Q: The target is a leucine-rich repeat domain-containing protein from Vibrio.

Target sequence: MTNKVRTLTLSDVEFDSQSGEIVTYTSGYKNIIIPERLGGSPVNAIGSKAFCSKKITLLVMPDTLTTIGESAFSFNHLTTVIFPKSVCSIGEFAFSNNGLTSISLPQGLTKIYGAAFAMNDLTQLEIPNSVEHIGDFAFEGNRLKTLTLPNSVTFIDEGAFADNALESVVISESVTHIGNGAFVCNQLVNVVVPQSIVSLDEYAFDAGVKVTDG

Starting minibinder: MKKYTLKPIFLGADDDYRWFMLRVYKKNGKFVRTFLMVVTKDDGGGYSVTLKSPKTDEEYTFTLKFSGDPDEIDDEVLEDLEEFISKILEEQ

Co-folded model of the target and the binder:
Amino acid sequence: MTNKVRTLTLSDVEFDSQSGEIVTYTSGYKNIIIPERLGGSPVNAIGSKAFCSKKITLLVMPDTLTTIGESAFSFNHLTTVIFPKSVCSIGEFAFSNNGLTSISLPQGLTKIYGAAFAMNDLTQLEIPNSVEHIGDFAFEGNRLKTLTLPNSVTFIDEGAFADNALESVVISESVTHIGNGAFVCNQLVNVVVPQSIVSLDEYAFDAGVKVTDG
Amino acid sequence: MKKYTLKPIFLGADDDYRWFMLRVYKKNGKFVRTFLMVVTKDDGGGYSVTLKSPKTDEEYTFTLKFSGDPDEIDDEVLEDLEEFISKILEEQ
């Protein structure tokens, strides 16, 4: 079996040249480079489920890319992803069910959509200072032991950090909402919540966690 | 008597497999956990269902009869799933 990296061509995909969207990956290469152009048109978007369950182990994305659709790379074997700076939208489930141990999120993101990185192997996580909203189950089922939220985050939605290994969390002073199960199935003993809290779901933490005001 | 509400989310399919995220809630709305649910179609018209815990290597496999489209989980299938989920969760 070759470990050769394939730079994709029009023969490997269904591509909409007017929108710049890869609609579907139709080849079987597992180590892939998505080029900046296909047939002379820039690659601007990865369509919904376009690379879902394709056994991809290595992925290089082009600097022309702005959007990654719902479930676009779900159910693959990715261990790392480096996002081009141009990416401003990562859809729901986009990288769910991979083996990601690390990610480098683009610094312009304001929202992490639901389950976008659920069911991976992340042991550390740096959330960009632009992110305001962490969506439903965004990092569920990872391996985080610690978490420090940037001062930009205001919403932590349902299940966002459920099923991790958190021993501590630093909840920033900007957080106003913590949803149902956001931190359940972790190893937290004590949590300090900020004075800014407007809505704290009664099930946000495991039973027996001591929740105190900051 | 049902102890849990199950919410399956269809994630996709290939030739042999269908993938779901199965969200488990208590009746009062408390989120409990999620399973990865894999449905394997066979030639005999039966389906094998595997529930996998995302944090461990634990998995539970059983057979369900689907009367309709396997991409849609009807109420009868949900009742069977809830029964198995209850057994799994109460044995932990």
């Amino acid at each position: 079996m070759t470990n050769k990296v394939r730079t994709l061509t029009l023969s490997d995909v269904e591509f909409d040249s007017q929108s710049g969207e890869i609609v579907t990956y139709t080849s079987g290469y597992k180590n892939i480079i998505i080029p900046e152009r296909l047939g002379g048109s820039p690659v601007n978007a990865i369509g919904s489920k376009a690379f879902c369950s394709k056994k991809i182990t290595l992925l290089v994305m082009p600097d022309t890319l702005t959007t990654i659709g719902e479930s676009a790379f779900s159910f693959n074997h990715l261990t790392t992803v480096i996002f081009p700076k141009s990416v401003c939208s990562i859809g729901e489930f986009a990288f769910s069910n991979n083996g990601l141990t690390s990610i480098s999120l683009p610094q312009g993101l304001t929202k992490i959509y639901g389950a976008a990185f659920a069911m991976n192997d992340l042991t550390q996580l740096e959330i960009p200072n632009s992110v305001e909203h962490i969506g439903d189950f965004a990092f569920e089922g990872n391996r985080l032991k610690t978490l420090t939220l940037p001062n930009s985050v205001t919403f932590i939605d349902e299940g966002a950090f459920a099923d991790n290994a958190l021993e501590s969390v630093v909840i920033s002073e900007s957080v106003t909402h913590i949803g149902n199960g956001a931190f359940v199935c972790n190893q937290l003993v004590n949590v300090v919540v900020p004075q800014s809290i407007v809505s704290l779901d009664e099930y946000a933490f495991d039973a027996g966690v001591k929740v105190t005001d900051g | 008597m049902k102890k849990y509400t199950l919410k399956p989310i269809f994630l996709g399919a290939d030739d042999d497999y269908r993938w779901f995220m199965l969200r488990v809630y208590k009746k009062n709305g408390k989120f409990v956990r999620t399973f990865l649910m894999v449905v394997t179609k066979d030639d005999g018209g039966g389906y094998s269902v595997t529930l996998k815990s995302p944090k461990t290597d634990e998995e539970y496999t059983f057979t369900l009869k689907f009367s309709g489209d396997p991409d849609e989980i009807d109420d009868e299938v949900l009742e069977d799933l809830e029964e198995f989920i209850s057994k799994i969760l109460e044995e932990q």

A: All structures and binding outcomes here are computed, with no experimental measurements behind them.

Q: The binder's K55, in a loop, packs against the target's D163. Is K55->H a predicted gain, a loss, or neutral for binding?

A: Neutral. Histidine lies against the target's G141, N142 and R143 instead, hydrogen bonding to the backbone of the first two. One set of contacts seems to replace another of similar worth.

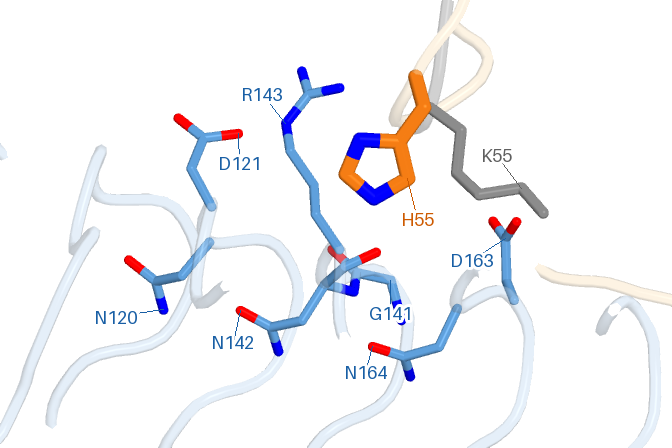
K55->H near target G141, N142, R143 and D163, with the old side chain gray, the new one orange and target residues blue. Here and below, any dashes link polar atoms that lie close in one sampled model; the description keeps to bonds found in a majority of the models.

Q: The binder's Y25, on strand 2, rests against the target's E158 and hydrogen bonds to it. Does Y25->G raise, lower, or preserve predicted binding?

A: It lowers it sharply, and no reliable bound arrangement emerges. Glycine has neither ring nor hydroxyl to offer E158, and its flexibility may also loosen the strand.

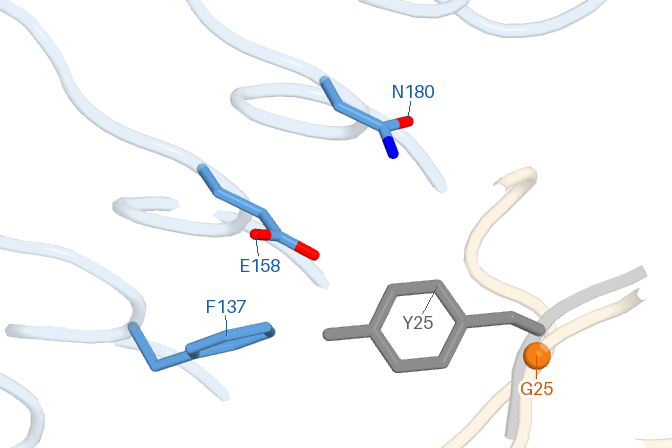
Y25->G with target F137, E158 and N180.

Q: Back at the binder's K55, which touches target D163, does predicted binding go down after K55->R?

A: No, it stays about level. Arginine also packs against D163, and one long, positive side chain probably serves as well as another beside this acidic residue.

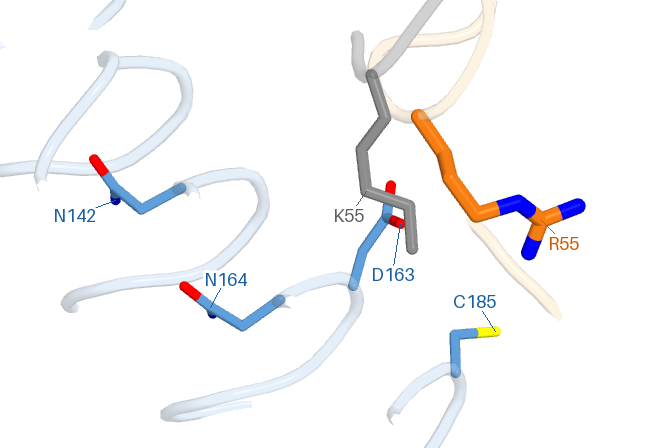
K55->R with target N142, D163, N164 and C185.

Q: The binder's I9, on strand 1, leans on the target's F93. Claim: I9->V is predicted to bind better than the running best. Agree or disagree?

A: Disagree; it's about equal. Valine still reaches F93, so isoleucine's extra carbon appears to add little. The starting design remains the running best.

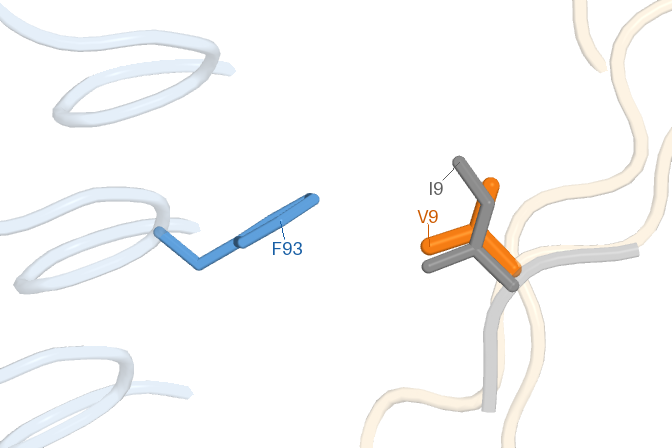
I9->V beside target F93.

Q: The binder's F31, in a loop, packs against target F137 and V184, while its backbone hydrogen bonds to N180. How would you label F31->V: predicted gain, loss, or neutral?

A: A large loss, with no dependable model of the complex. Valine is hydrophobic too, but likely too short to span F137 and V184 as the aromatic ring does.

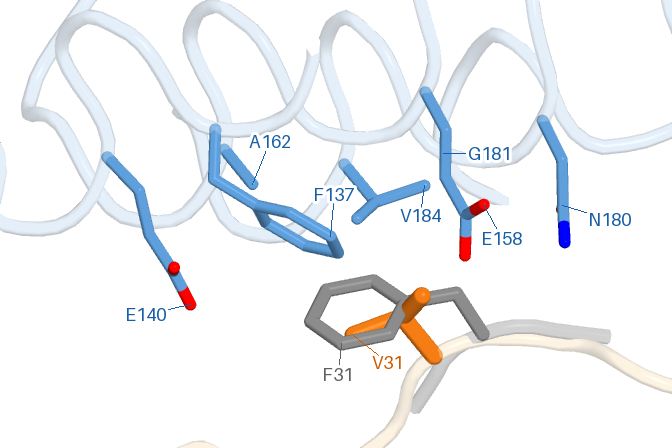
F31->V with target F137, N180, G181 and V184.

Q: Consider D14->E, at a binder loop residue that only grazes the target's S53. Does it raise, lower, or preserve predicted binding?

A: It preserves it. Glutamate keeps the charge and just brushes the same serine, so its added length seems to find nothing useful.

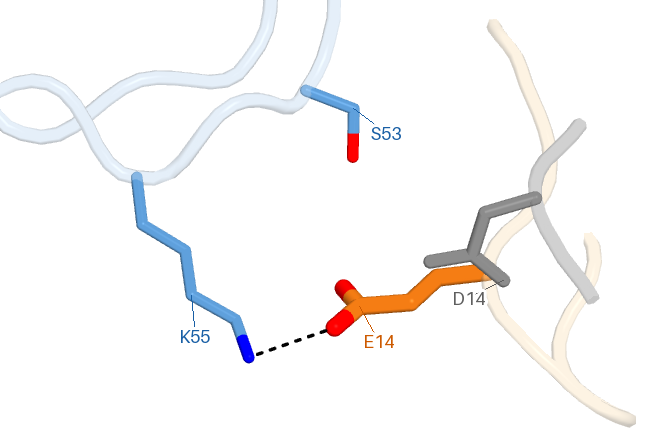
D14->E near the target's S53 and K55.

Q: The binder's R23, on strand 2, lies against target F137 and forms a salt bridge with E140. Does predicted binding fall after R23->M?

A: Yes, it falls. Methionine keeps the F137 contact but cannot form the salt bridge, and binder T34 loses its packing against target M119. This suggests that arginine's charge matters as well as its long stalk.

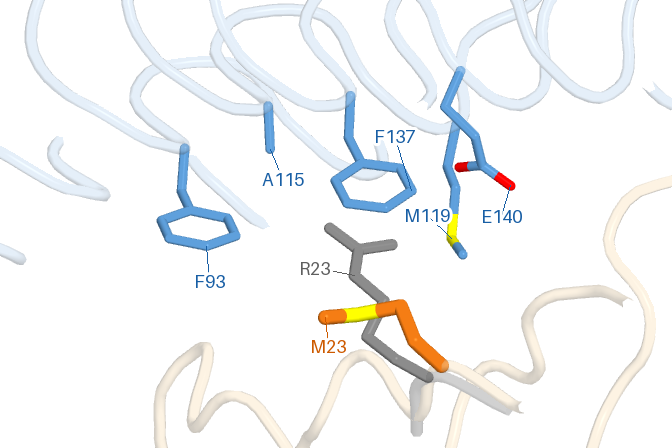
R23->M with target M119, F137 and E140.

Q: The binder's L11, on strand 1, packs against target F75 and F93. Would you agree that L11->I is predicted to beat the running best?

A: Yes, it is predicted to bind better and becomes the running best. Isoleucine keeps both aromatic contacts, and its backbone gains a hydrogen bond to target S71. Elsewhere, binder D14 hydrogen bonds to target S53, and binder T34 packs against E140. Isoleucine branches next to the backbone and suits strands, so it may seat this edge more snugly.

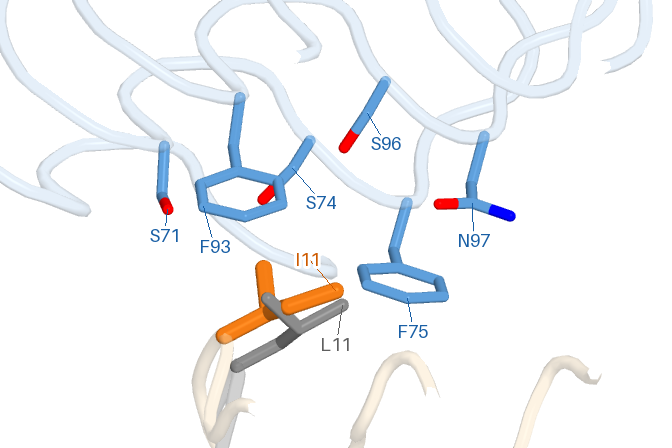
L11->I with target S71, F75 and F93.

Q: With I11 in place, binder K55 packs against target D163 and N164 and hydrogen bonds to the backbone of N164 and C185. Is K55->H a predicted gain, loss, or neutral here?

A: Neutral again. Histidine contacts target G141, N142 and D163, with hydrogen bonds to the backbone of N142 and D163 and to the D163 side chain. This polar patch apparently accepts several partners, and lysine stays.

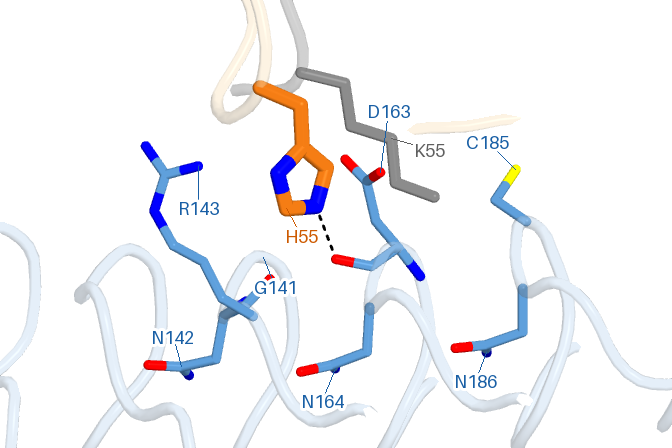
K55->H with target G141, N142, D163, N164 and C185.

Q: In the running best, the binder's M21 on strand 2 touches the target's M119. Does M21->D raise, lower, or preserve predicted binding?

A: It raises it, and D21 joins I11 in the running best. Aspartate packs against target F93 but sits near E140, a like charge that would normally be unwelcome. Binder R23 switches its salt bridge from E140 to D136, and binder D14 now packs against target S53. That rearrangement may outweigh the repulsion, though the contacts don't fully explain the gain.

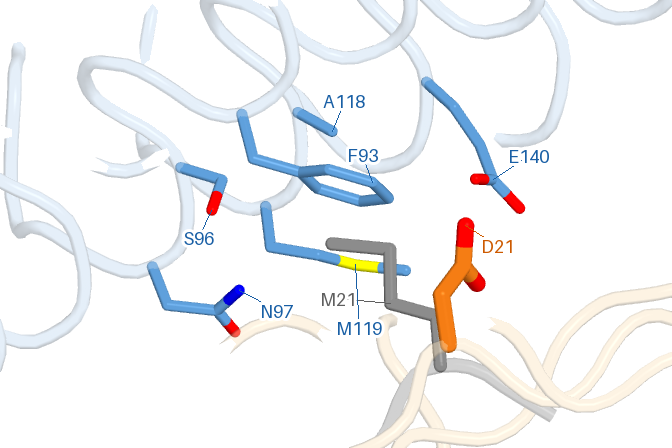
M21->D with target F93, M119 and E140.

Q: The binder's I11 contacts target F75 and F93, with a backbone hydrogen bond to S71. After I11->N, does predicted binding go down?

A: Yes, it does. Asparagine keeps those contacts and even adds a hydrogen bond to S71, but binder R23 loses its salt bridge to D136. A polar amide is probably a poor partner for two phenylalanine rings, and the extra bond doesn't appear to compensate.

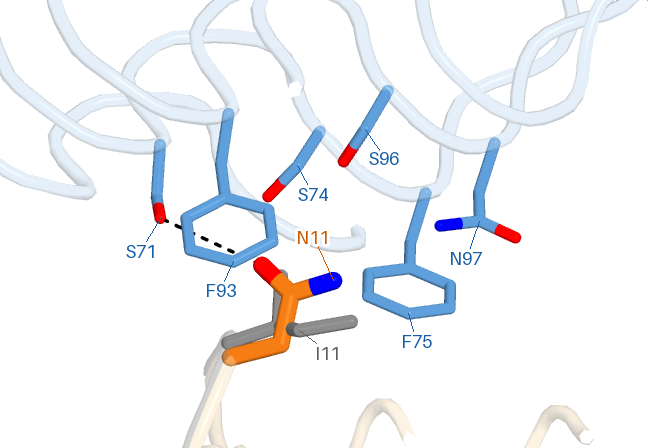
I11->N with target S71, F75 and F93.

Q: The binder's own S53, on strand 4, has no lasting contact with the target. Claim: S53->R improves predicted binding over the running best. Agree or disagree?

A: Disagree; it's about equal. Arginine only skims target D163, while binder K55 stops packing there and binder T34 stops packing against E140. The added charge seems to find no firm partner.

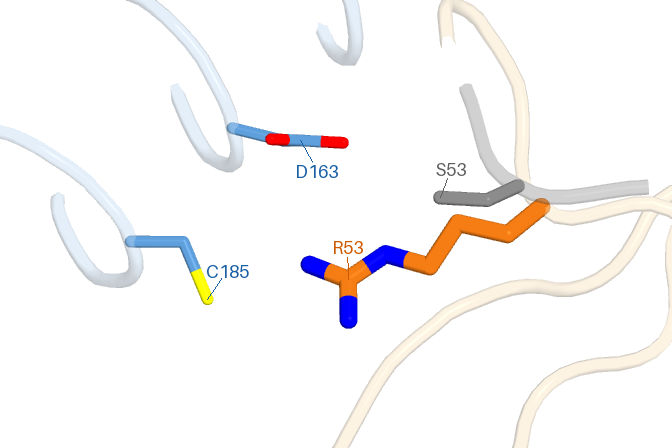
Binder mutation S53->R with target D163 and C185.

Q: The binder's W19, on strand 2, rests on target S53 and F75. Should W19->F be labelled a predicted gain, loss, or neutral?

A: Neutral. Phenylalanine touches the same residues, suggesting that a single aromatic ring is enough here.

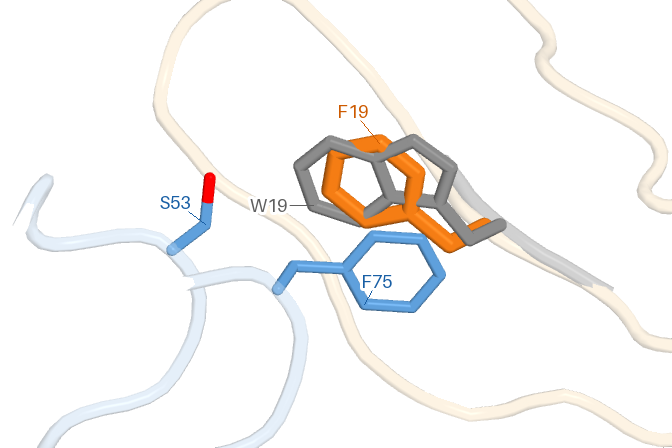
W19->F with target S53 and F75.

Q: Consider A13->S on the binder's strand 1, where alanine scarcely reaches the target's C52. Does it raise, lower, or preserve predicted binding?

A: It preserves it. Serine is just as marginal against C52, although binder T34 loses its contact with target M119. The position is probably too peripheral for a hydroxyl to matter.

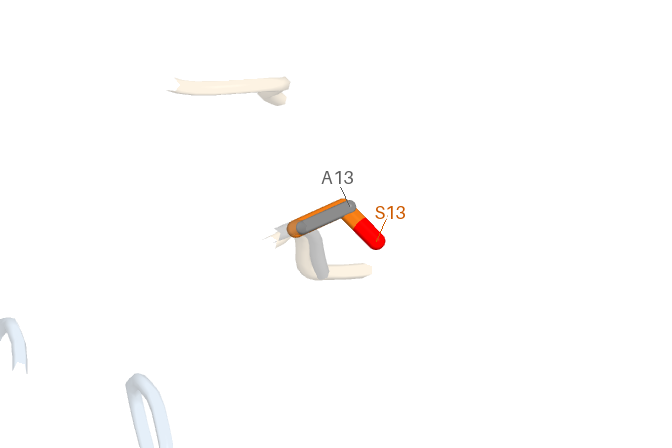
A13->S, with no target residue close enough to be drawn.

Q: Binder I11 still packs against target F75 and F93 and bonds to S71 through its backbone. With D21 present, does predicted binding drop after I11->L?

A: Yes, steeply. Leucine touches both rings, but the S71 bond is gone. The binder also loses the packing of F10 against target K49, D14 against S53 and D21 against F93. Since leucine and isoleucine are both hydrophobic and equal in size, shape is the likely cause, with isoleucine positioning the surrounding residues better.

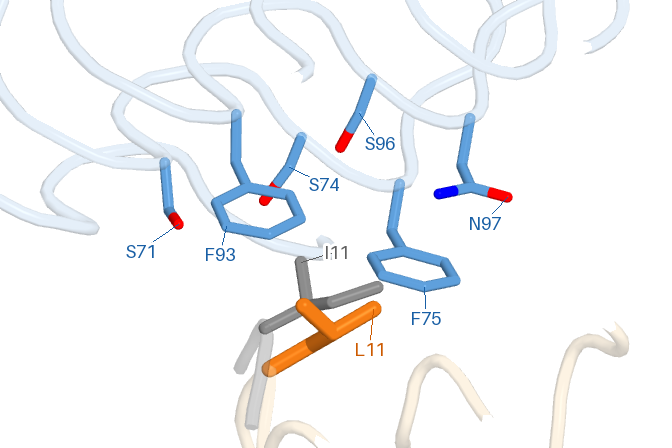
I11->L with target S71, F75 and F93.

Q: Which design comes out best overall?

A: The one carrying L11->I and M21->D. It is predicted to bind far better than the starting design, and its interface is modelled with confidence.

Final sequence: MKKYTLKPIFIGADDDYRWFDLRVYKKNGKFVRTFLMVVTKDDGGGYSVTLKSPKTDEEYTFTLKFSGDPDEIDDEVLEDLEEFISKILEEQ

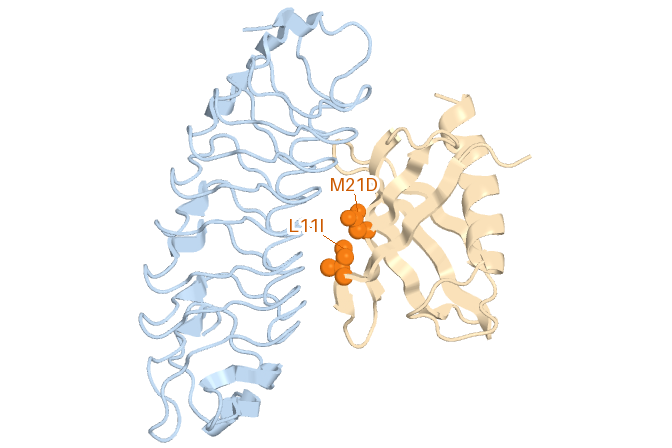
The final complex, with the target pale blue, the binder pale orange and the side chains that differ from the start as orange spheres.

Q: What does this target want from a binder?

A: The predictions favor hydrophobic cover for the target's F75 and F93, supplied by binder positions 9, 11, 19 and 36. Position 11 is selective, with isoleucine ahead of both leucine and asparagine. Position 9 accepts isoleucine or valine, and position 19 accepts tryptophan or phenylalanine.

They also favor two aromatic anchors on the binder: Y25 against target E158, and F31 against F137, G181 and V184. Binder position 23 does better with arginine, which can pair with target D136 or E140, while position 21 does better with aspartate than methionine, for less clear reasons. Binder position 55 tolerates lysine, arginine or histidine near target D163, and the mutations tried at 13, 14 and 53 make little difference.

The changes to avoid, by these predictions, are shrinking either aromatic anchor, removing the charge at binder position 23, and giving up isoleucine at position 11, even for an extra hydrogen bond.